Engineer: A phenylalanine on a strand sits amid the binding site of our target, a bacterial NlpC/P60 domain-containing protein.

The target reads: MPSLKKLTFYCLLFLLPLSAAQAKTIAEARGEVVRETMTYLNTPYLWGGMHPSTGMDCSAFVKLVYGKAGISLPRVSREQFSQSQYLKPSGVLPGDLVFFAMKHPGTAKVDHVGIYVGKGFFVHASFTNGVHIDSVSNPYYYARLVSLRKYRGF

The starting 94-residue minibinder reads: MSKEEKKEKREEYLFELLKPFSEIERKFQLGKYDEYVDIMERFKKIAHEPFARELYEKIEKYVKLPHDPEKDKKFFKKYRKKLNKYFKEEWKKL

Structure prediction before any mutation:
Amino acid sequence: MPSLKKLTFYCLLFLLPLSAAQAKTIAEARGEVVRETMTYLNTPYLWGGMHPSTGMDCSAFVKLVYGKAGISLPRVSREQFSQSQYLKPSGVLPGDLVFFAMKHPGTAKVDHVGIYVGKGFFVHASFTNGVHIDSVSNPYYYARLVSLRKYRGF
Amino acid sequence: MSKEEKKEKREEYLFELLKPFSEIERKFQLGKYDEYVDIMERFKKIAHEPFARELYEKIEKYVKLPHDPEKDKKFFKKYRKKLNKYFKEEWKKL
Repeated sequence: MPSLKKLTFYCLLFLLPLSAAQAKTIAEARGEVVRETMTYLNTPYLWGGMHPSTGMDCSAFVKLVYGKAGISLPRVSREQFSQSQYLKPSGVLPGDLVFFAMKHPGTAKVDHVGIYVGKGFFVHASFTNGVHIDSVSNPYYYARLVSLRKYRGF
Repeated sequence: MSKEEKKEKREEYLFELLKPFSEIERKFQLGKYDEYVDIMERFKKIAHEPFARELYEKIEKYVKLPHDPEKDKKFFKKYRKKLNKYFKEEWKKL
């Protein structure tokens, strides 16, 4: 039988695995965001909409997905933008946010948001196509790209 | 191979199917209608599953047709919807 000091040390080691087992890794949380994102593909767009059954706008979609992963976002894309951190393109990871100036290309007037899902692709509630996958290198979206950003809570 | 590794490989393959579609659409949006051959060759090499083979065949026929920006928009919208449905169902299995 180990000494009392050794037994106490073993109990502390067991507590460490229990604590780690209860916490999700950042990578697991990002995977959950991406997986949840994919469940809404082909959901119709609706300006001001907040429900998948009737339609959602761009920022409602992002808020819904992050909410399912336990991260609360504001309702409007400009506030989602102001509460997020700039990322270099090389630092973007699946689950991060992509912000656009759709009405004013080349400016920082954010009015659209999507979720980066990896490999240069993002998912967003698009006015013309509903929730669907697009490429950051698509000329239309590339011309309107403001920044890639990490939202707090990861 | 672990369950996590199989899942990651499946996710990578699904994204690899998006690339040629996205690249062809980009070329057409830029008016570069004859720059599809290398893209379609790469797509053919990965078009093994029934969905991917069908998508490859539809795109291969379409890129050879006379070019019309409004028909292009309809074509890519139709097949983006099919891709979305395919991704949704395949991601559900992971």

Analyst: That is the target's Phe121, which faces the binder's first helix, while the fourth helix lies across target Met38, Leu41 and His132. Every structure and verdict here is computed, resting on how a predicted interface scores and not on any experiment.

Engineer: Each mutant makes swaps in the incumbent, the best binder so far. What about Leu18Arg+Lys77Ile?

Analyst: Leu18, in the first helix, rests against target Phe121 and Ile133; Lys77, in the fourth, grazes target Thr128 and Asn129. The mutant is inferior by the score. Arg18 keeps the same partners, while Ile77 has no steady ones. A charge probably suits that hydrophobic patch poorly, though neither swap is isolated.

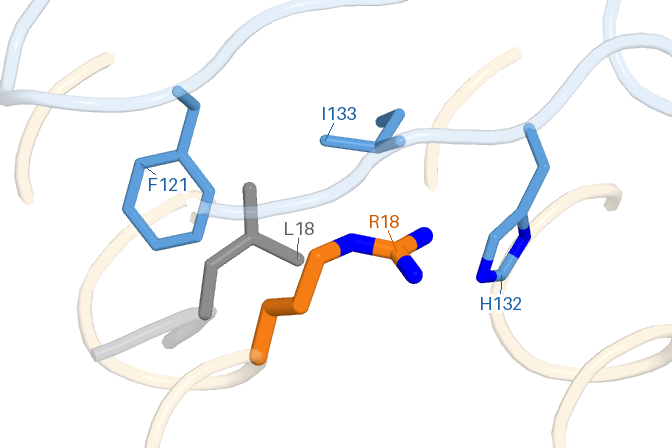
Leu18Arg beside target Phe121, His132 and Ile133, with the old side chain gray, the new one orange and target residues blue. Throughout, dashed lines are the polar contacts of just the one model drawn; the discussion ignores those that don't recur across predictions.

Engineer: And Arg80Lys+Phe87Val, in the fourth helix?

Analyst: Arg80 lies against target His132 and forms a salt bridge with Asp134; Phe87 covers target Met38 and Ile133. The modelled interface improves, making this the incumbent. Lys80 keeps the bridge, and Val87 meets target Leu41 and Ile133. Binder Asn84 trades its hydrogen bond with target Asn42 for one with Ile133's backbone. Smaller side chains may let the helix settle against that strand, but neither earns separate credit.

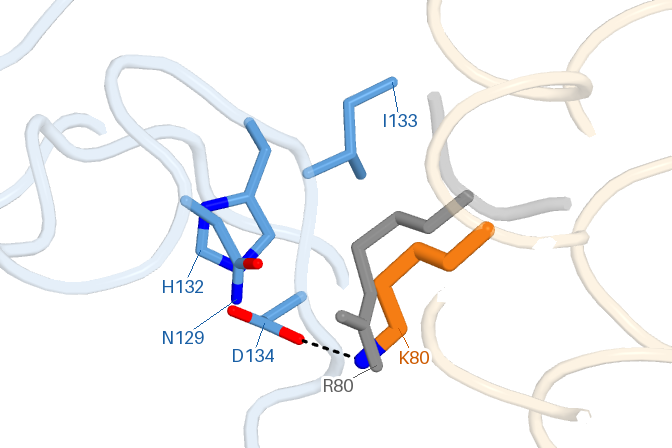
Arg80Lys with target Asn129, His132, Ile133 and Asp134.

Engineer: What does Tyr86Phe do?

Analyst: Tyr86, in the same helix, has no lasting target contact. Predicted affinity is about unchanged, so the incumbent stays. Phe86 makes no contact either, suggesting the hydroxyl matters little here.

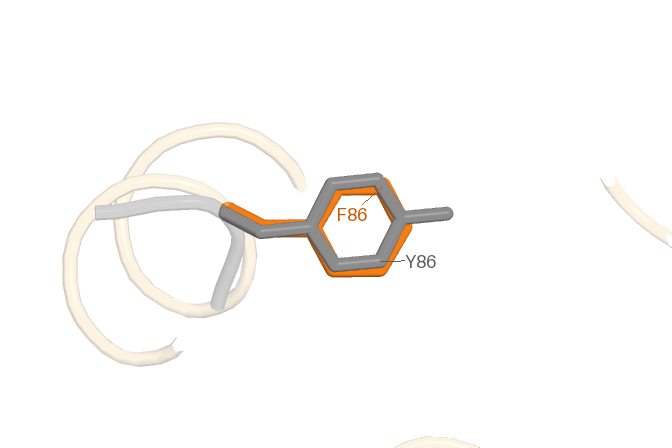
Tyr86Phe, with no target residue near enough to draw.

Engineer: How about Lys88Ala?

Analyst: Nearby Lys88 leans on target Leu41 and hydrogen-bonds to its backbone. The modelled interface deteriorates. Alanine still touches Leu41 but loses the bond, a plausible cause. Binder Val87 also parts from target Ile133, and binder Trp91 from target Arg35.

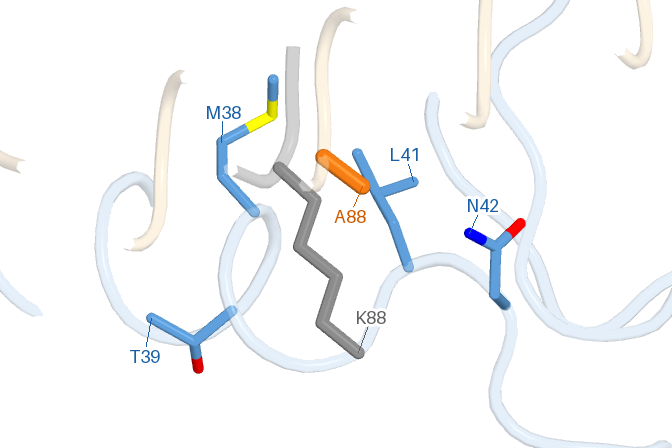
Lys88Ala with target Met38, Thr39, Leu41 and Asn42.

Engineer: And Leu30Val, in the first helix?

Analyst: Leu30 sits against target Pro139. The mutant scores about level and is set aside. Valine reaches the same proline, so a shorter hydrophobic side chain apparently suffices.

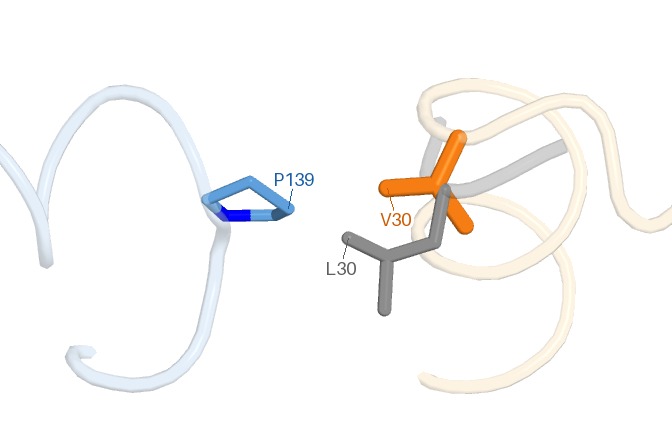
Leu30Val beside target Pro139.

Engineer: What happens with Glu11Ile?

Analyst: Glu11, earlier in that helix, has no stable partner on the target. Predicted affinity is higher, and the swap is carried forward. Ile11 has no stable partner either, so the contacts do not explain the gain.

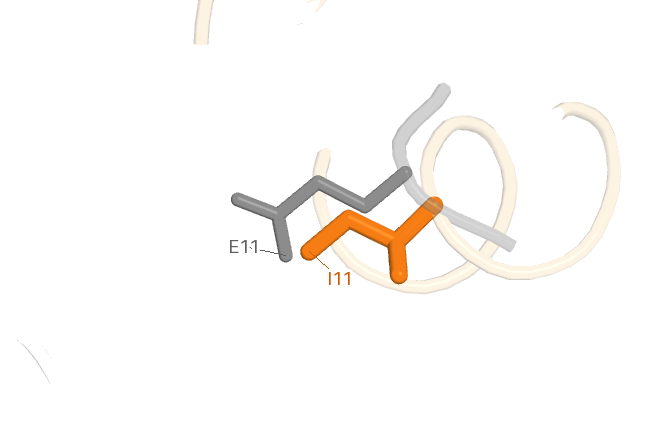
Glu11Ile, with no target residue within drawing range.

Engineer: How does Glu25Val fare?

Analyst: Glu25, in the first helix, holds its negative charge near target Asp134. The modelled interface is much the same, so glutamate stays. Valine removes the like-charge pairing and just brushes target Asn138, which suggests the repulsion costs little.

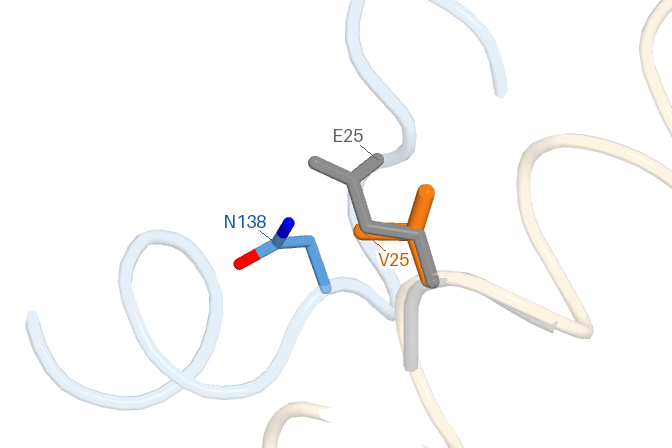
Glu25Val near target Asn138.

Engineer: And Phe15Val?

Analyst: Phe15, also in the first helix, spreads over target Val117, Gly118, Lys119 and Phe121. Predicted affinity is far lower. The binder cannot be placed reliably, leaving no new contacts to describe. Valine is probably too small to cover the surface the ring does.

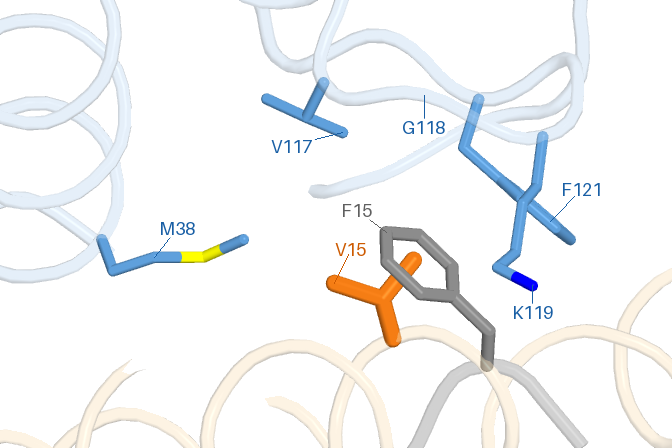
Phe15Val with target Met38, Val117, Gly118, Lys119 and Phe121.

Engineer: What about Lys81Ser+Trp91Phe, in the fourth helix?

Analyst: Lys81 skims target Asn42, while Trp91 lies on a target helix at Val34, Arg35 and Met38. This pair is inferior by the score. Ser81 still skims Asn42, but Phe91 misses Val34, and binder Phe15 loses target Gly118. The smaller ring may be responsible, although the serine could contribute.

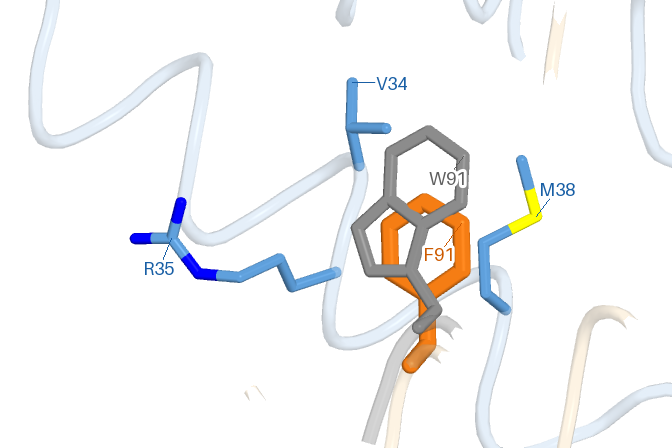
Trp91Phe with target Val34, Arg35 and Met38.

Engineer: And Trp91Met alone?

Analyst: It replaces the same ring over target Val34, Arg35 and Met38. The modelled interface deteriorates sharply. Met91 keeps only Met38, and the binder shifts: its Glu8 pairs with target Arg35, while its Glu12 and Phe15 leave target Lys119. The broad indole seems to hold the binder in position as a flexible chain cannot.

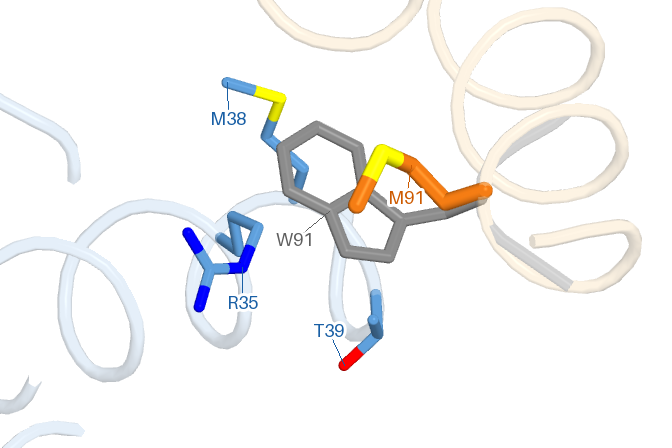
Trp91Met with target Arg35, Met38 and Thr39, the old binder overlaid on the new pose.

Engineer: What does Arg26Ser give?

Analyst: Arg26, in the first helix, rests on target Pro139. The mutant is superior by the score and becomes the incumbent. Serine touches the same proline, so the contacts offer no explanation. Perhaps a long, charged side chain is a burden there.

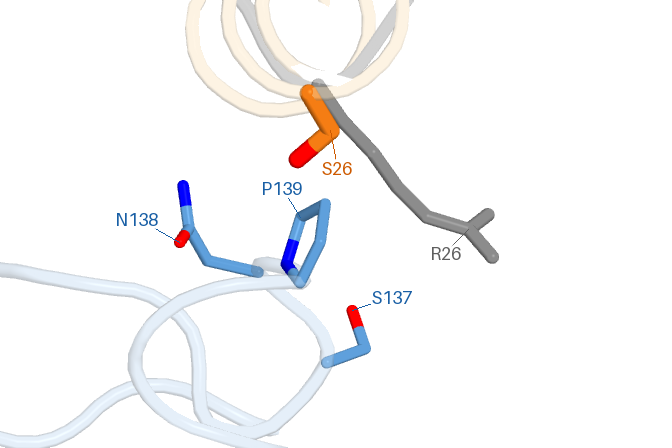
Arg26Ser with target Ser137, Asn138 and Pro139.

Engineer: How about Lys81His?

Analyst: In this incumbent, Lys81 has a backbone hydrogen bond with target Asn42. Predicted affinity holds about steady, and lysine stays. Histidine keeps that bond, adds another and nestles against Asn42, so extra contact with this loop residue apparently brings little.

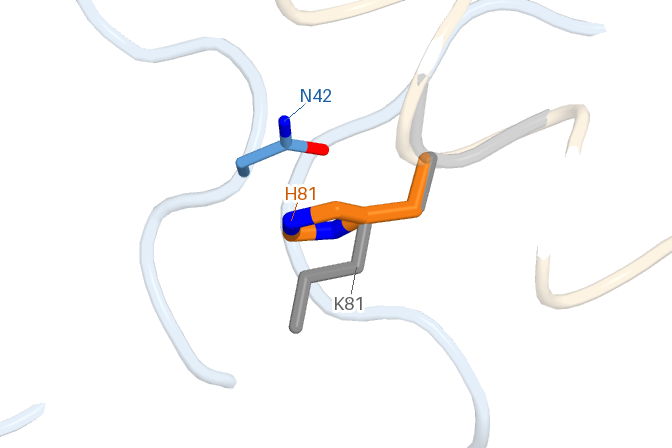
Lys81His beside target Asn42.

Engineer: And Ser26Asp+Lys80Arg?

Analyst: Ser26 touches target Pro139; Lys80 meets target His132 and bridges to Asp134. Predicted affinity is lower. Asp26 keeps Pro139 and hydrogen-bonds to target Asn138, while Arg80 bonds to His132 without the salt bridge. Binder Asn84 switches from target Ile133 back to Asn42, as in the starting design, which also has Arg80. Arginine may favor that arrangement, but the aspartate's share of the loss is unknown.

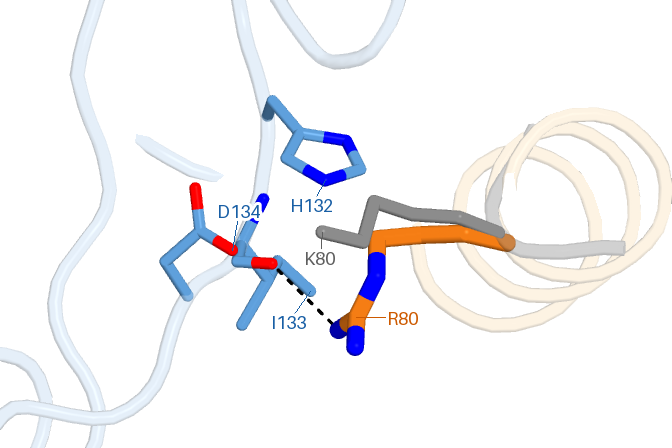
Lys80Arg with target His132, Ile133 and Asp134.

Engineer: What about Phe15Val+Lys80Tyr?

Analyst: Phe15 spans target Val117 through Lys119 plus Phe121, and Lys80 engages target His132 and Asp134. The mutant is far inferior by the score. Val15 retains only Phe121, and Tyr80 makes glancing contacts with no salt bridge. Since Phe15Val alone is so costly in an earlier incumbent, it could account for this, leaving the tyrosine's effect unclear.

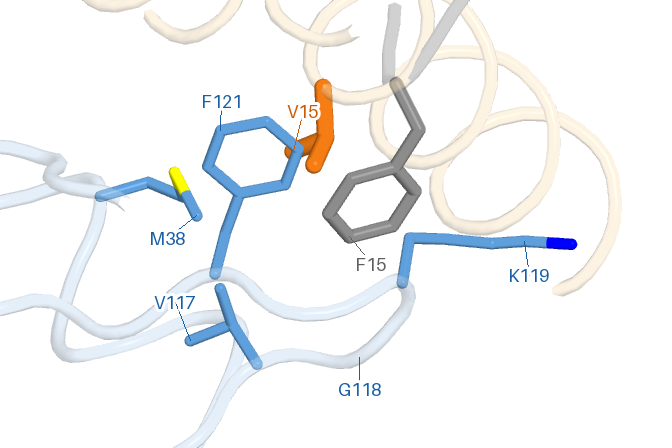
Phe15Val among target Met38, Val117, Gly118, Lys119 and Phe121.

Engineer: How does Lys77Gln compare?

Analyst: Lys77 hydrogen-bonds to the backbone of target Thr128, in a loop. The result is roughly a tie, so the incumbent stands. Glutamine bonds to target Asn129 instead, plausibly an even exchange.

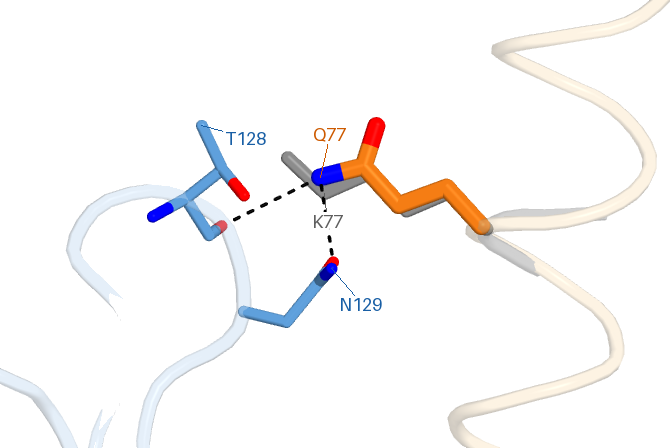
Lys77Gln with target Thr128 and Asn129.

Engineer: And Lys19Ile+Trp91Lys?

Analyst: Lys19, in the first helix, lightly touches target Phe121; Trp91 covers target Val34, Arg35 and Met38. The modelled interface deteriorates greatly. Ile19 settles on Phe121, and Lys91 keeps Met38 while gaining a salt bridge to target Glu36 and a hydrogen bond to Thr39. Yet the binder shifts, and its Phe15 loses target Gly118, Lys119 and Phe121. Losing the indole is the likely cause, given Trp91Met, though these swaps are not separated.

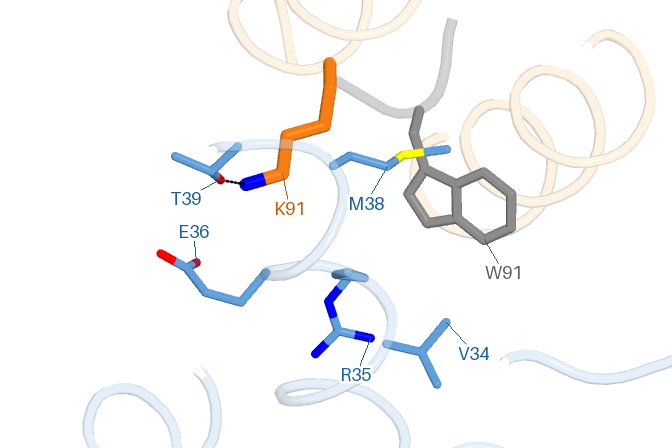
Trp91Lys with target Val34, Arg35, Glu36, Met38 and Thr39.

Engineer: Which design leads overall?

Analyst: The one carrying Glu11Ile+Arg26Ser+Arg80Lys+Phe87Val. It is far superior to the start by the score, and its interface is predicted with confidence.

Its sequence is: MSKEEKKEKRIEYLFELLKPFSEIESKFQLGKYDEYVDIMERFKKIAHEPFARELYEKIEKYVKLPHDPEKDKKFFKKYKKKLNKYVKEEWKKL

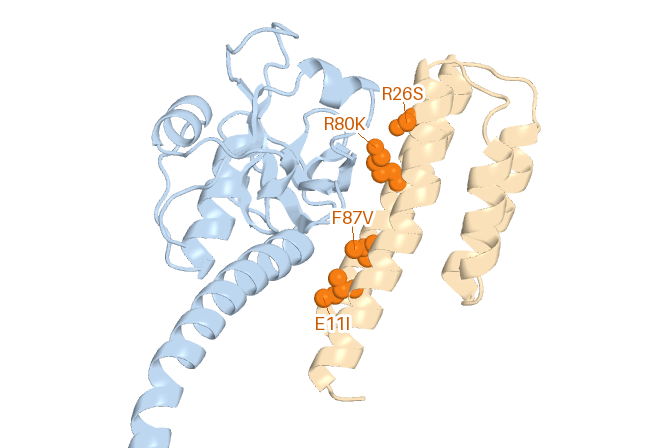
The whole final complex, with the target pale blue, the binder pale orange and side chains that differ from the start as orange spheres.

Engineer: So what does this target want from a binder?

Analyst: The predictions favor large aromatic anchors: binder Phe15 over target Val117, Gly118, Lys119 and Phe121, and binder Trp91 against target Val34, Arg35 and Met38. Between them, binder Leu18 and Val87 give hydrophobic cover to target Ile133, though the evidence for both comes from paired swaps.

The favored polar arrangement has binder Lys80 bridging to target Asp134, with binder Asn84 and Lys88 bonding to the target backbone at Ile133 and Leu41, respectively. Serine at binder position 26 and isoleucine at 11 are preferred for reasons the contacts leave open, while 25, 30, 77, 81 and 86 each tolerate the single swap tried.

The predictions argue against shrinking either anchor, trimming Lys88 to alanine and, less certainly, putting a charge at 18. In these mutants, new polar contacts do not make up for a missing aromatic anchor.